# Reshaping a nanobody against a spirochaete HIT family protein

The surface this nanobody covered, on a HIT family protein from Spirochaetia, had two parts: a short strand running into a loop, and a helix bearing both charged and greasy side chains.

Target sequence: MTAEYESPFTSTPAFAENLHARAIRDRFPVAPGHSLIISRRIVSRYDALHAEEKRSMWDLVDKVLDLLKEETGATDFNIGINMGPAAGQTVWHVHIHVIPRNAGDVEDPRGGVRGVIAEKQKYQDAEE

Starting nanobody: QVQLQESGGGLVQAGGSLRLSCAASGTIIKIDEMGWYRQAPGKERELVAGITSDGRIYYADSVKGRFTISRDNAKNTVYLQMNSLKPEDTAVYYCAVFPLRLRRPGEKYGYWGQGTQVTVSS

Here is the predicted structure of the unmutated complex.
Amino acid sequence: MTAEYESPFTSTPAFAENLHARAIRDRFPVAPGHSLIISRRIVSRYDALHAEEKRSMWDLVDKVLDLLKEETGATDFNIGINMGPAAGQTVWHVHIHVIPRNAGDVEDPRGGVRGVIAEKQKYQDAEE
Amino acid sequence: QVQLQESGGGLVQAGGSLRLSCAASGTIIKIDEMGWYRQAPGKERELVAGITSDGRIYYADSVKGRFTISRDNAKNTVYLQMNSLKPEDTAVYYCAVFPLRLRRPGEKYGYWGQGTQVTVSS
């Protein structure tokens, strides 16, 4: 009987994988094709991964980007990691979000991942 | 589409050696990475050793210095030489191969052997 943290990601079928990583679909996608790259070893934080594990995860991101471009037609993505509860992590198994973006899916996407602090997403436009 | 044929498992006394092999056949599509995984009863499957097409090699800390992975790219075959075996190495050993290119969303693109039992008696 296993007594360790039971990750909800390990029971989700992978559509791609390599030596240290698996790619799964996000169960609550924010966009068509929203995917997660997870480590095979259950580790909660990105900075606790071994170097080869990090390499595997990013190699798999590259493969998944190619697949998602073919599948959805999207060429633009947000890629990110929530590390720790202050950054909004709620599943204690490190995962990289790969989120396809399409023109018009939000009114003004400028700033991208800066939107983690919603009121500071937009730059002050010094060029105007 | 890819078939894996594993061999070399068995029963051995502690301190002994075994050599596992796994031949991948079927598709000609390039195989990027090959690896050996193991699962003991009641434990999670873990990567034991892996090798990429560009020659990078990984070993789990528990086997480093005792196990050696190699591959023959012309035959799409991966080998695991297991020396100085310990009872803790007892597990079902699985070969896995991962293609260079993914095909479709929702399809599983890892290919796994059926597993071969390795039992190390004290």
């Amino acid at each position: 009987m296993t007594a360790e943290y039971e990750s909800p990601f390990t029971s989700t079928p992978a559509f791609a994988e390599n030596l240290h990583a698996r790619a799964i679909r996000d169960r609550f996608p924010v966009a068509p094709g929203h995917s997660l790259i997870i480590s095979r070893r259950i580790v909660s934080r990105y900075d606790a991964l071994h170097a080869e594990e990090k390499r595997s995860m990013w190699d798999l991101v590259d493969k998944v980007l190619d697949l998602l471009k073919e599948e959805t037609g999207a060429t633009d993505f947000n890629i990110g990691i929530n590390m720790g509860p202050a950054a909004g992590q709620t599943v204690w198994h490190v995962h990289i979000h790969v989120i396809p973006r399409n023109a018009g899916d939000v009114e003004d996407p400028r700033g991208g991942v800066r939107g983690v602090i919603a009121e500071k997403q937009k730059y002050q436009d010094a060029e105007e | 589409q890819v078939q894996l044929q594993e061999s070399g498992g068995g029963l051995v006394q502690a301190g002994g050696s075994l050599r596992l092999s796994c031949a991948a056949s079927g598709t000609i599509i390039k195989i990027d990475e090959m690896g050996w995984y193991r699962q003991a009863p009641g434990k999670e499957r873990e990567l034991v050793a892996g090798i990429t097409s560009d020659g990078r090699i990984y070993y789990a800390d528990s086997v480093k210095g005792r196990f050696t992975i190699s591959r023959d790219n012309a035959k799409n075959t991966v080998y695991l030489q297991m020396n100085s075996l310990k009872p803790e190495d007892t597990a079902v050993y699985y070969c896995a191969v991962f293609p260079l290119r993914l095909r479709r969303p929702g399809e599983k693109y890892g290919y796994w052997g059926q597993g071969t039992q390795v039992t190390v008696s004290s």

Numbering is sequential along each chain, not by an antibody scheme. The binder's Glu33, Tyr37, Leu47 and Phe98 gathered around the target's loop residue Leu19, while its Asp32, Pro99 and Leu102 met Lys63 on the target's helix.

All structures and effects on binding here came from computation, not experiment. Each variant was built on the best design so far, the reference, and compared with it.

## 1. Y58F/F98R

The predicted interaction between the target and the Y58F/F98R variant suffered badly. In the binder, Tyr58 of CDR2 had rested on the target's His20, and Phe98 of CDR3 on Glu17, Asn18 and Leu19. No reliable pose emerged. Trading a ring for a charge beside Leu19 may have been costly, but the lost Tyr58 hydroxyl could also have mattered.

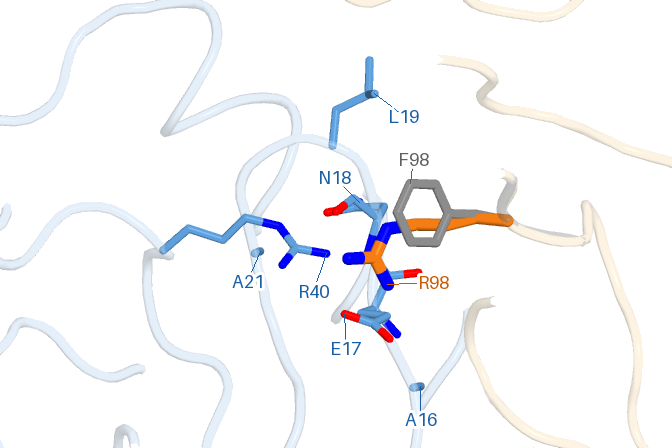
F98R laid onto the reference pose near target Glu17, Asn18, Leu19 and Arg40, with the old side chain gray, the new one orange and target residues blue. Each close-up shows one of several predicted models, with close polar atoms joined by dashes; the discussion ignores those that don't recur across predictions.

## 2. L100V

The L100V variant's predicted engagement with the target intensified. This CDR3 position only grazed the target's Lys63, as leucine or as valine, while the binder's framework Trp112 gained packing against Glu17. The shorter, branched side chain may have helped the loop settle, though its own contacts did not explain the gain. This became the reference.

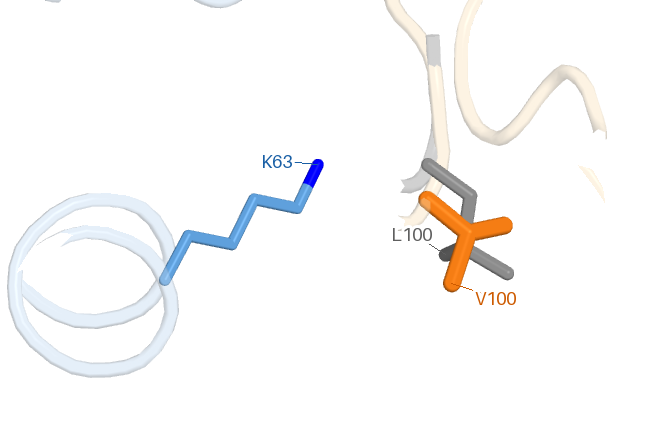
L100V beside target Lys63.

## 3. E33Y

Predicted affinity following E33Y turned out far lower. Glu33, in the binder's CDR1, had packed against the target's Leu19 and hydrogen-bonded to its backbone. Tyrosine removed a negative charge near the target's Asp59, yet the complex could not be placed with confidence. The backbone bond, or the room for a slender side chain, probably mattered more than that repulsion.

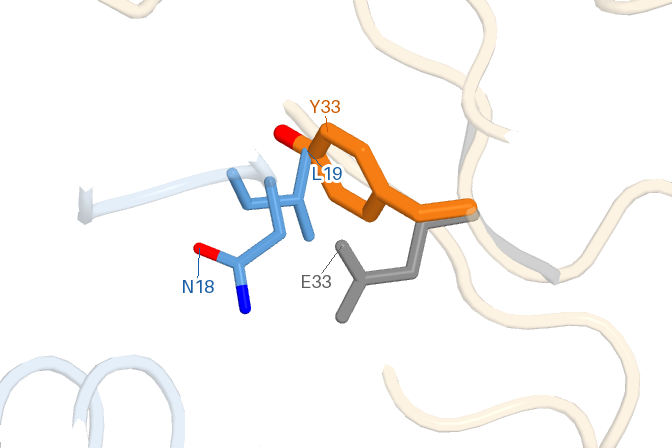
E33Y laid onto the reference pose near target Asn18 and Leu19.

## 4. Y109F/G110S

Y109F/G110S left the binder's modelled hold on the target much looser. Tyr109 of CDR3 had lain along the target from Ala14 to Glu17, which Gly110 just brushed. In a shifted pose, Phe109 met Ala16, Lys63 and Leu67, and Ser110 packed against and hydrogen-bonded to Glu17.

The binder meanwhile lost Asp32's salt bridge to Lys63 and Leu102's packing on Ala16 and Lys63. The new hydrogen bond apparently could not make up for that.

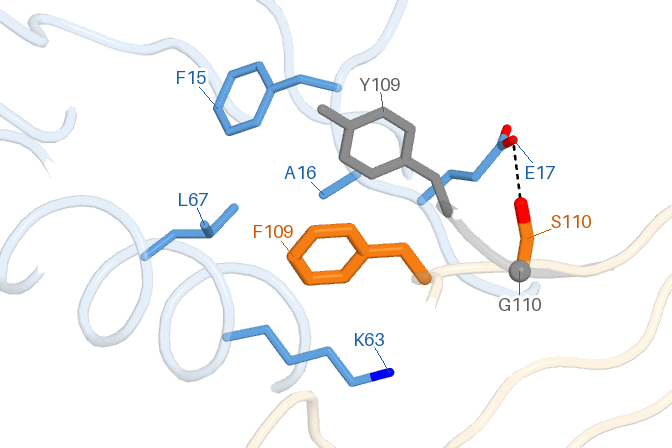
Y109F/G110S, with the old binder laid onto the new pose, near target Ala16, Glu17, Lys63 and Leu67.

## 5. F98N

Next came F98N, which sharply diminished predicted binding. The binder's Phe98 had covered the target's Glu17 to Leu19, and with asparagine there was no convincing pose. A small polar amide presumably could not supply the broad nonpolar face of the ring.

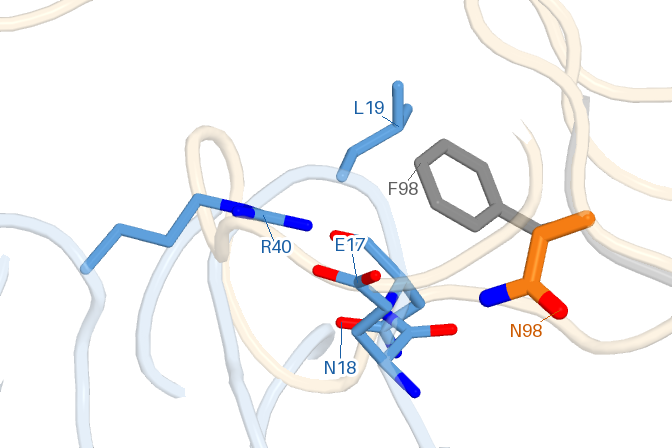
F98N laid onto the reference pose near target Glu17, Asn18, Leu19 and Arg40.

## 6. G50L/Y109R

With G50L/Y109R, the computed interaction suffered heavily. The binder's Gly50, in CDR2, had sat at the edge of the target's Leu19, while Tyr109 covered the strand. The model could not settle on a complex. Leucine may have crowded Leu19, or arginine may have been a poor substitute for a flat ring; the two effects could not be separated.

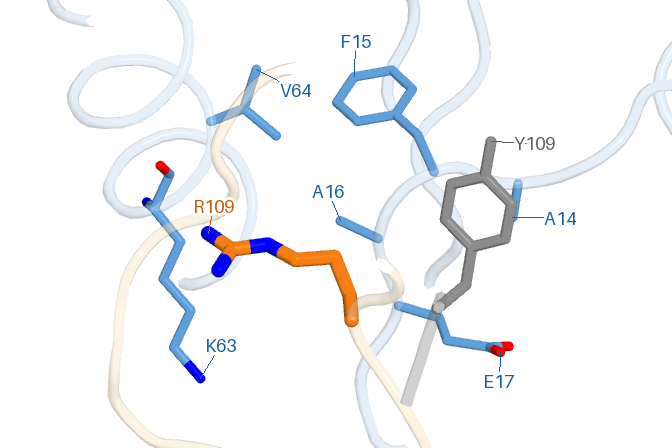
Y109R laid onto the reference pose near target Ala14 to Glu17, Lys63 and Val64.

## 7. P105L/Y109F

The P105L/Y109F variant's engagement with the target likely remained steady in the model. Pro105 of CDR3 had no lasting target contact, whereas leucine reached Glu71 on the helix. Phe109 kept only Ala16 from the stretch that tyrosine had covered, so a gain and a loss may have cancelled. Y109F was thus tolerable in this pairing, casting some suspicion on G110S in variant 4. The reference stayed.

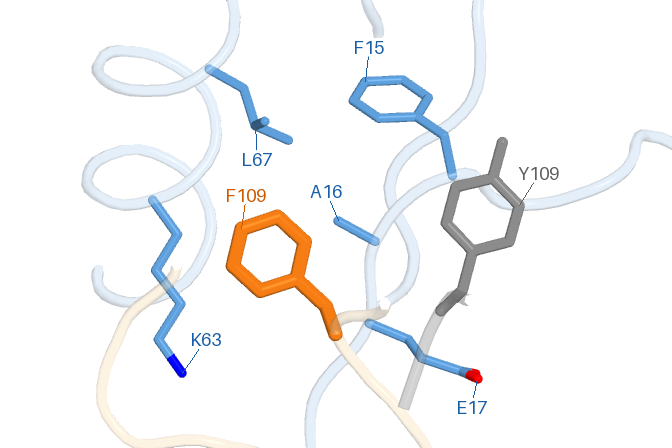
Y109F, with the old binder laid onto the new pose, near target Phe15, Ala16 and Glu17.

## 8. G50S/Y58S

Computed affinity following G50S/Y58S came out far lower. These CDR2 positions had faced the target's loop, Gly50 skimming Leu19 and Tyr58 leaning on His20. No trustworthy pose remained. Serine is too short to replace a ring against His20, and even its small bulk might have been unwelcome at position 50.

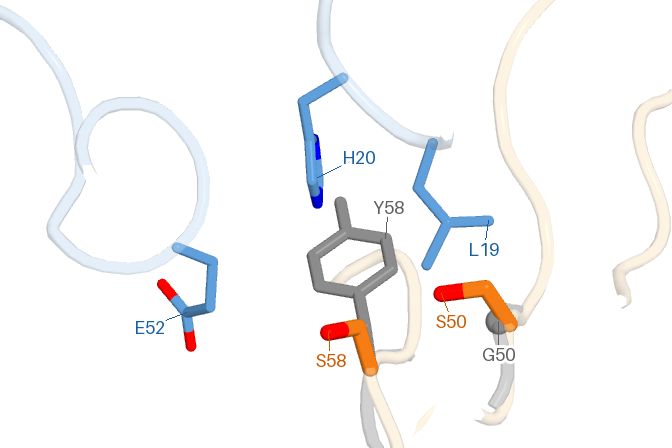
G50S/Y58S laid onto the reference pose near target Leu19, His20 and Glu52.

## 9. E33S/F98N

E33S/F98N left the predicted hold far looser. Both original binder residues had packed against the target's Leu19, with Glu33 also bonding to its backbone, and the smaller polar pair gave no dependable pose. F98N had already done as much alone, so this said little about serine at position 33.

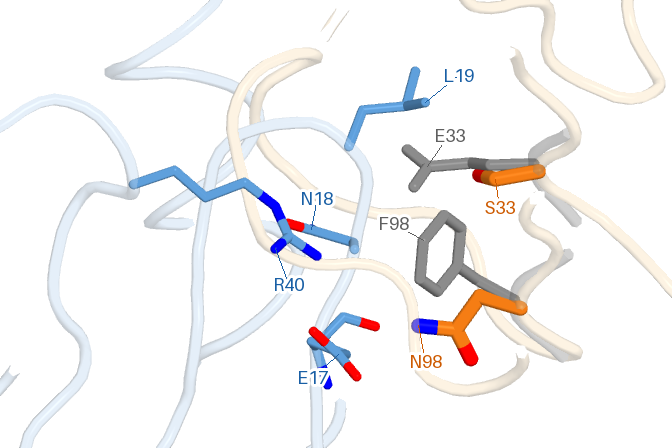
E33S/F98N laid onto the reference pose near target Glu17, Asn18, Leu19 and Arg40.

## 10. T52R/L102I

For T52R/L102I, modelled binding was greatly diminished. Thr52 of CDR2 had made only glancing contact with the target's Leu19, while Leu102 of CDR3 nestled among Ala16, Lys63, Val64 and Leu67. The binder's position became uncertain. A long, charged arginine might have crowded the loop, or isoleucine's earlier branch might have fitted poorly between strand and helix.

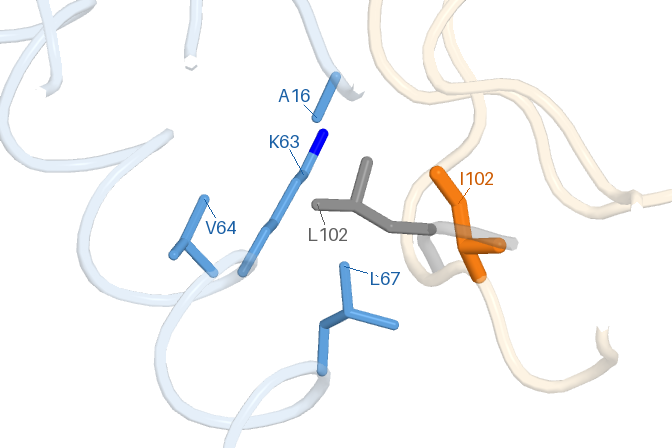
L102I laid onto the reference pose near target Ala16, Lys63, Val64 and Leu67.

## 11. F98Y

The predicted interaction of the F98Y variant with the target suffered severely. Tyrosine kept the ring that had covered the target's Glu17 to Leu19, adding only a hydroxyl, yet no credible pose was found. This suggested a snug site with no room or partner for a polar tip.

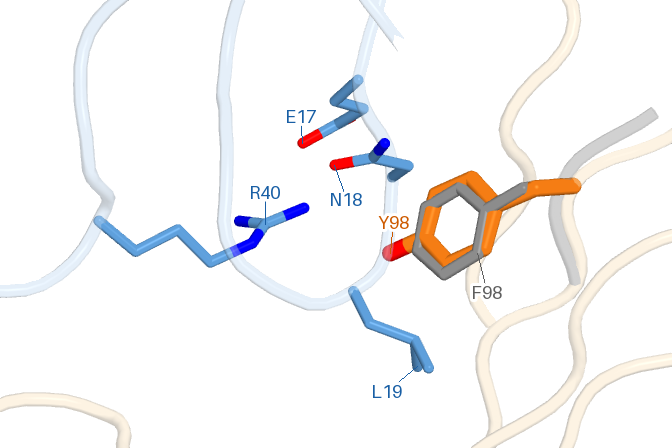
F98Y laid onto the reference pose near target Glu17, Asn18, Leu19 and Arg40.

## 12. G35W

The G35W variant's computed engagement faded dramatically. Gly35, in the binder's CDR1, had lain just within reach of the target's Leu19, and tryptophan left the complex without a well-defined arrangement. The absence of a side chain had probably provided the space that Leu19 occupied.

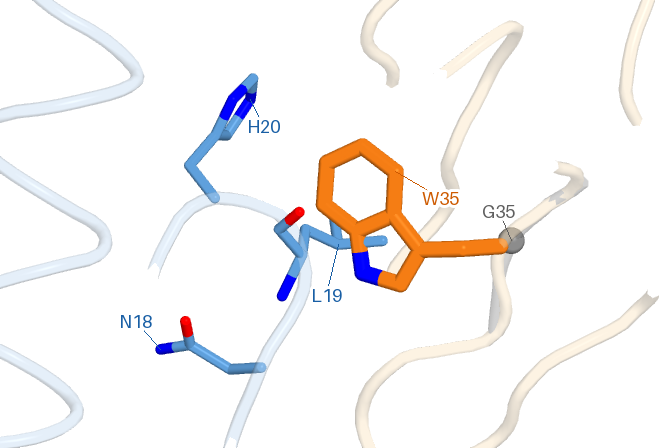
G35W laid onto the reference pose near target Asn18, Leu19 and His20.

## 13. R103S/K108I

Predicted affinity following R103S/K108I turned out far higher. Both replacements were in CDR3. Position 103 only skimmed the target's Leu67 before and after, but where Lys108 had lacked a stable contact, isoleucine packed against Phe15. The binder's Tyr109 also gained a backbone-to-backbone hydrogen bond with Phe15, and Pro105 came to rest on Glu70.

A greasy, strand-favoring isoleucine plausibly suited the target's strand, though neither replacement could take sole credit. This became the reference, with L100V retained.

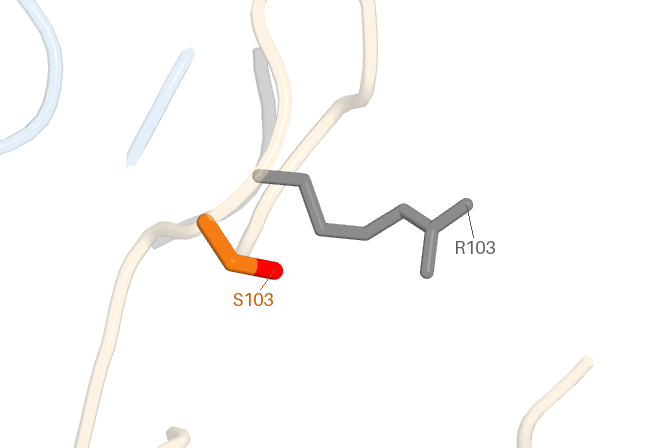
R103S, with the old binder laid onto the new pose and no target residue close enough to draw.

## 14. F98I

F98I left the modelled hold much looser. Isoleucine preserved the hydrophobic character of the binder's Phe98, but no confident placement resulted. Taken with asparagine and tyrosine, this implied that the target's Glu17 to Leu19 stretch called for both the flat shape and the nonpolar edge of phenylalanine.

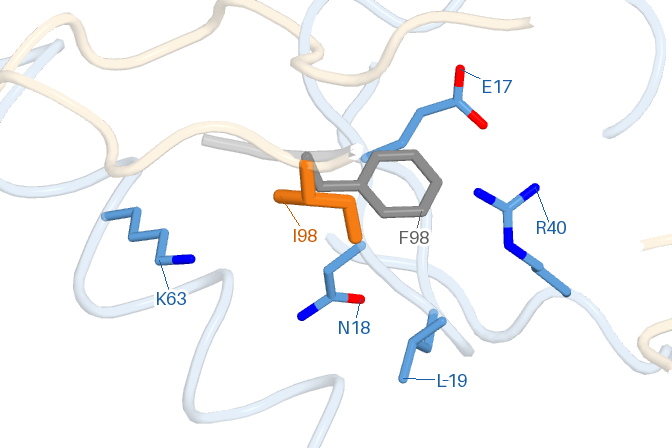
F98I laid onto the reference pose near target Glu17, Asn18, Leu19, Arg40 and Lys63.

## 15. P99L/L102P

P99L/L102P diminished predicted binding. In CDR3, Pro99's backbone had hydrogen-bonded to the target's Lys63, and Leu102 had sat between strand and helix. Neither new residue kept a steady contact, and the binder also lost Pro105's packing on Leu67 and Glu70 and Tyr37's on Arg40.

The binder's Arg56 gained a salt bridge to Glu52 and packing on Arg55, and Phe98 reached Arg40, evidently without compensating. Moving a proline probably reshaped the loop.

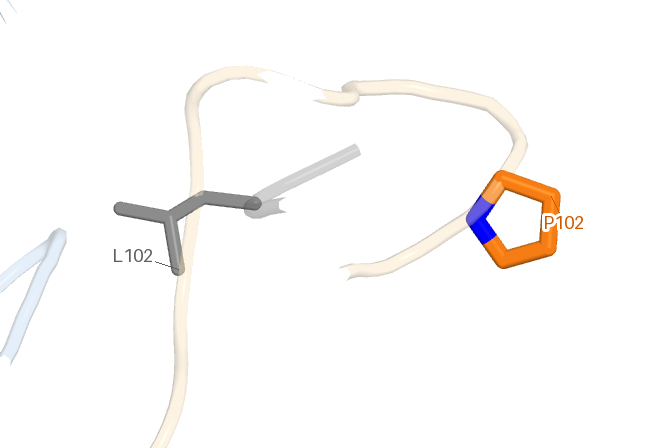
L102P, with the old binder laid onto the new pose and no target residue close enough to draw.

## 16. L102F

The computed interaction with the L102F variant suffered greatly. Phenylalanine kept the target's Ala16 and Lys63 but lost Val64 and Leu67, and the pose shifted. The binder's Asp32 salt bridge and Pro99 hydrogen bond to Lys63 disappeared, as did Pro105's packing on Glu70. The ring seemed too bulky for the space that leucine had filled.

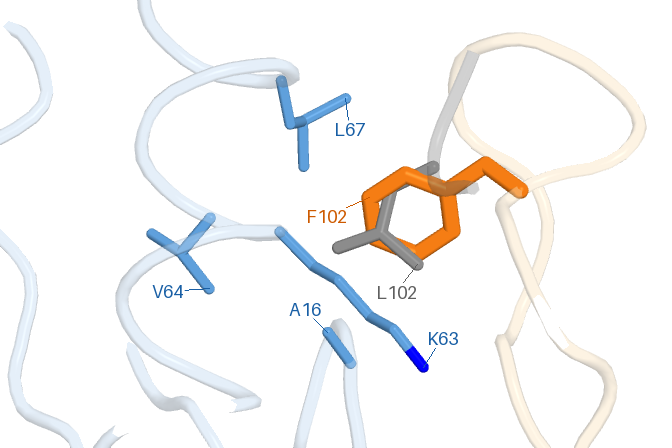
L102F beside target Ala16, Lys63, Val64 and Leu67.

## 17. V100L/S103R

The V100L/S103R variant's predicted engagement faded. Both CDR3 positions returned to their starting residues and remained peripheral: position 100 grazed the target's Lys63, and position 103 brushed Glu70 instead of Leu67. Yet the binder's Ile108 lost Phe15, Pro105 lost Glu70, and Tyr37 lost Arg40. Ile108 therefore seemed to need support from Val100, Ser103 or both, perhaps through the loop's shape.

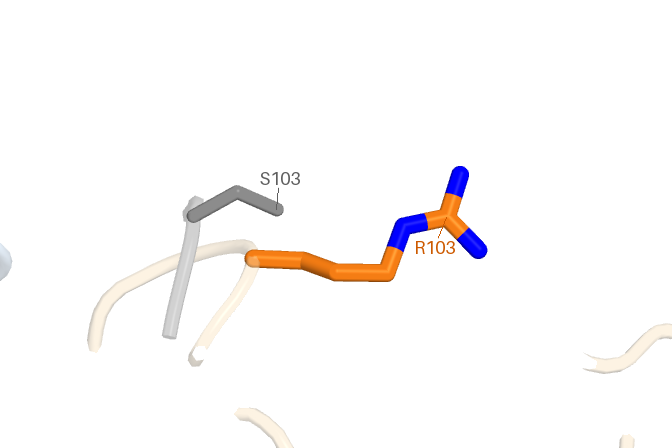
S103R, with no target residue close enough to draw.

## What this target wants from a binder

The best design was variant 13, carrying L100V/R103S/K108I. It was predicted to bind far better than the starting nanobody, with moderate confidence in the modelled interface.

Final nanobody: QVQLQESGGGLVQAGGSLRLSCAASGTIIKIDEMGWYRQAPGKERELVAGITSDGRIYYADSVKGRFTISRDNAKNTVYLQMNSLKPEDTAVYYCAVFPVRLSRPGEIYGYWGQGTQVTVSS

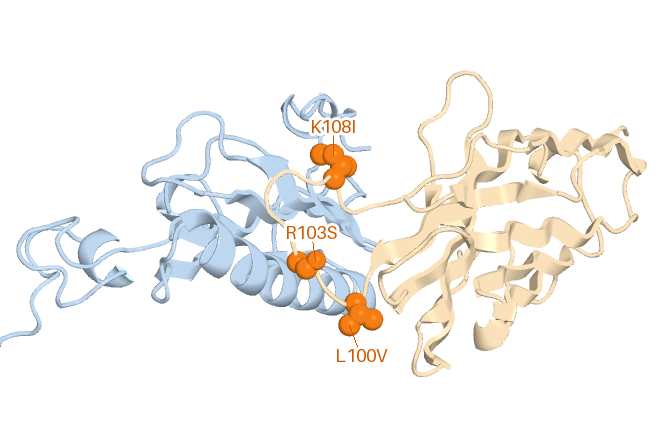
The final complex, with the target pale blue, the binder pale orange and side chains that differ from the start as orange spheres.

Around the target's Leu19, the predictions favored keeping the binder's Phe98, Glu33 for its backbone hydrogen bond, and glycine at position 35. Tyr37, Leu47 and Tyr58 completed the cover over Leu19 and His20. Gly50, Thr52 and Tyr58 were changed only in paired replacements, so the case for keeping each was less direct.

Along the target's helix, they favored a leucine-sized hydrophobe at binder position 102, with Asp32 and the Pro99 backbone holding Lys63. Along its strand, they favored hydrophobic Ile108 against Phe15, next to Tyr109's backbone pairing, together with the smaller Val100 and Ser103.

The predictions argued against crowding Leu19, replacing Phe98 even conservatively, enlarging Leu102 to a ring, or accepting new contacts at the expense of those with Lys63. The gains came from CDR3 positions that had scarcely touched the target, with the central contacts left intact.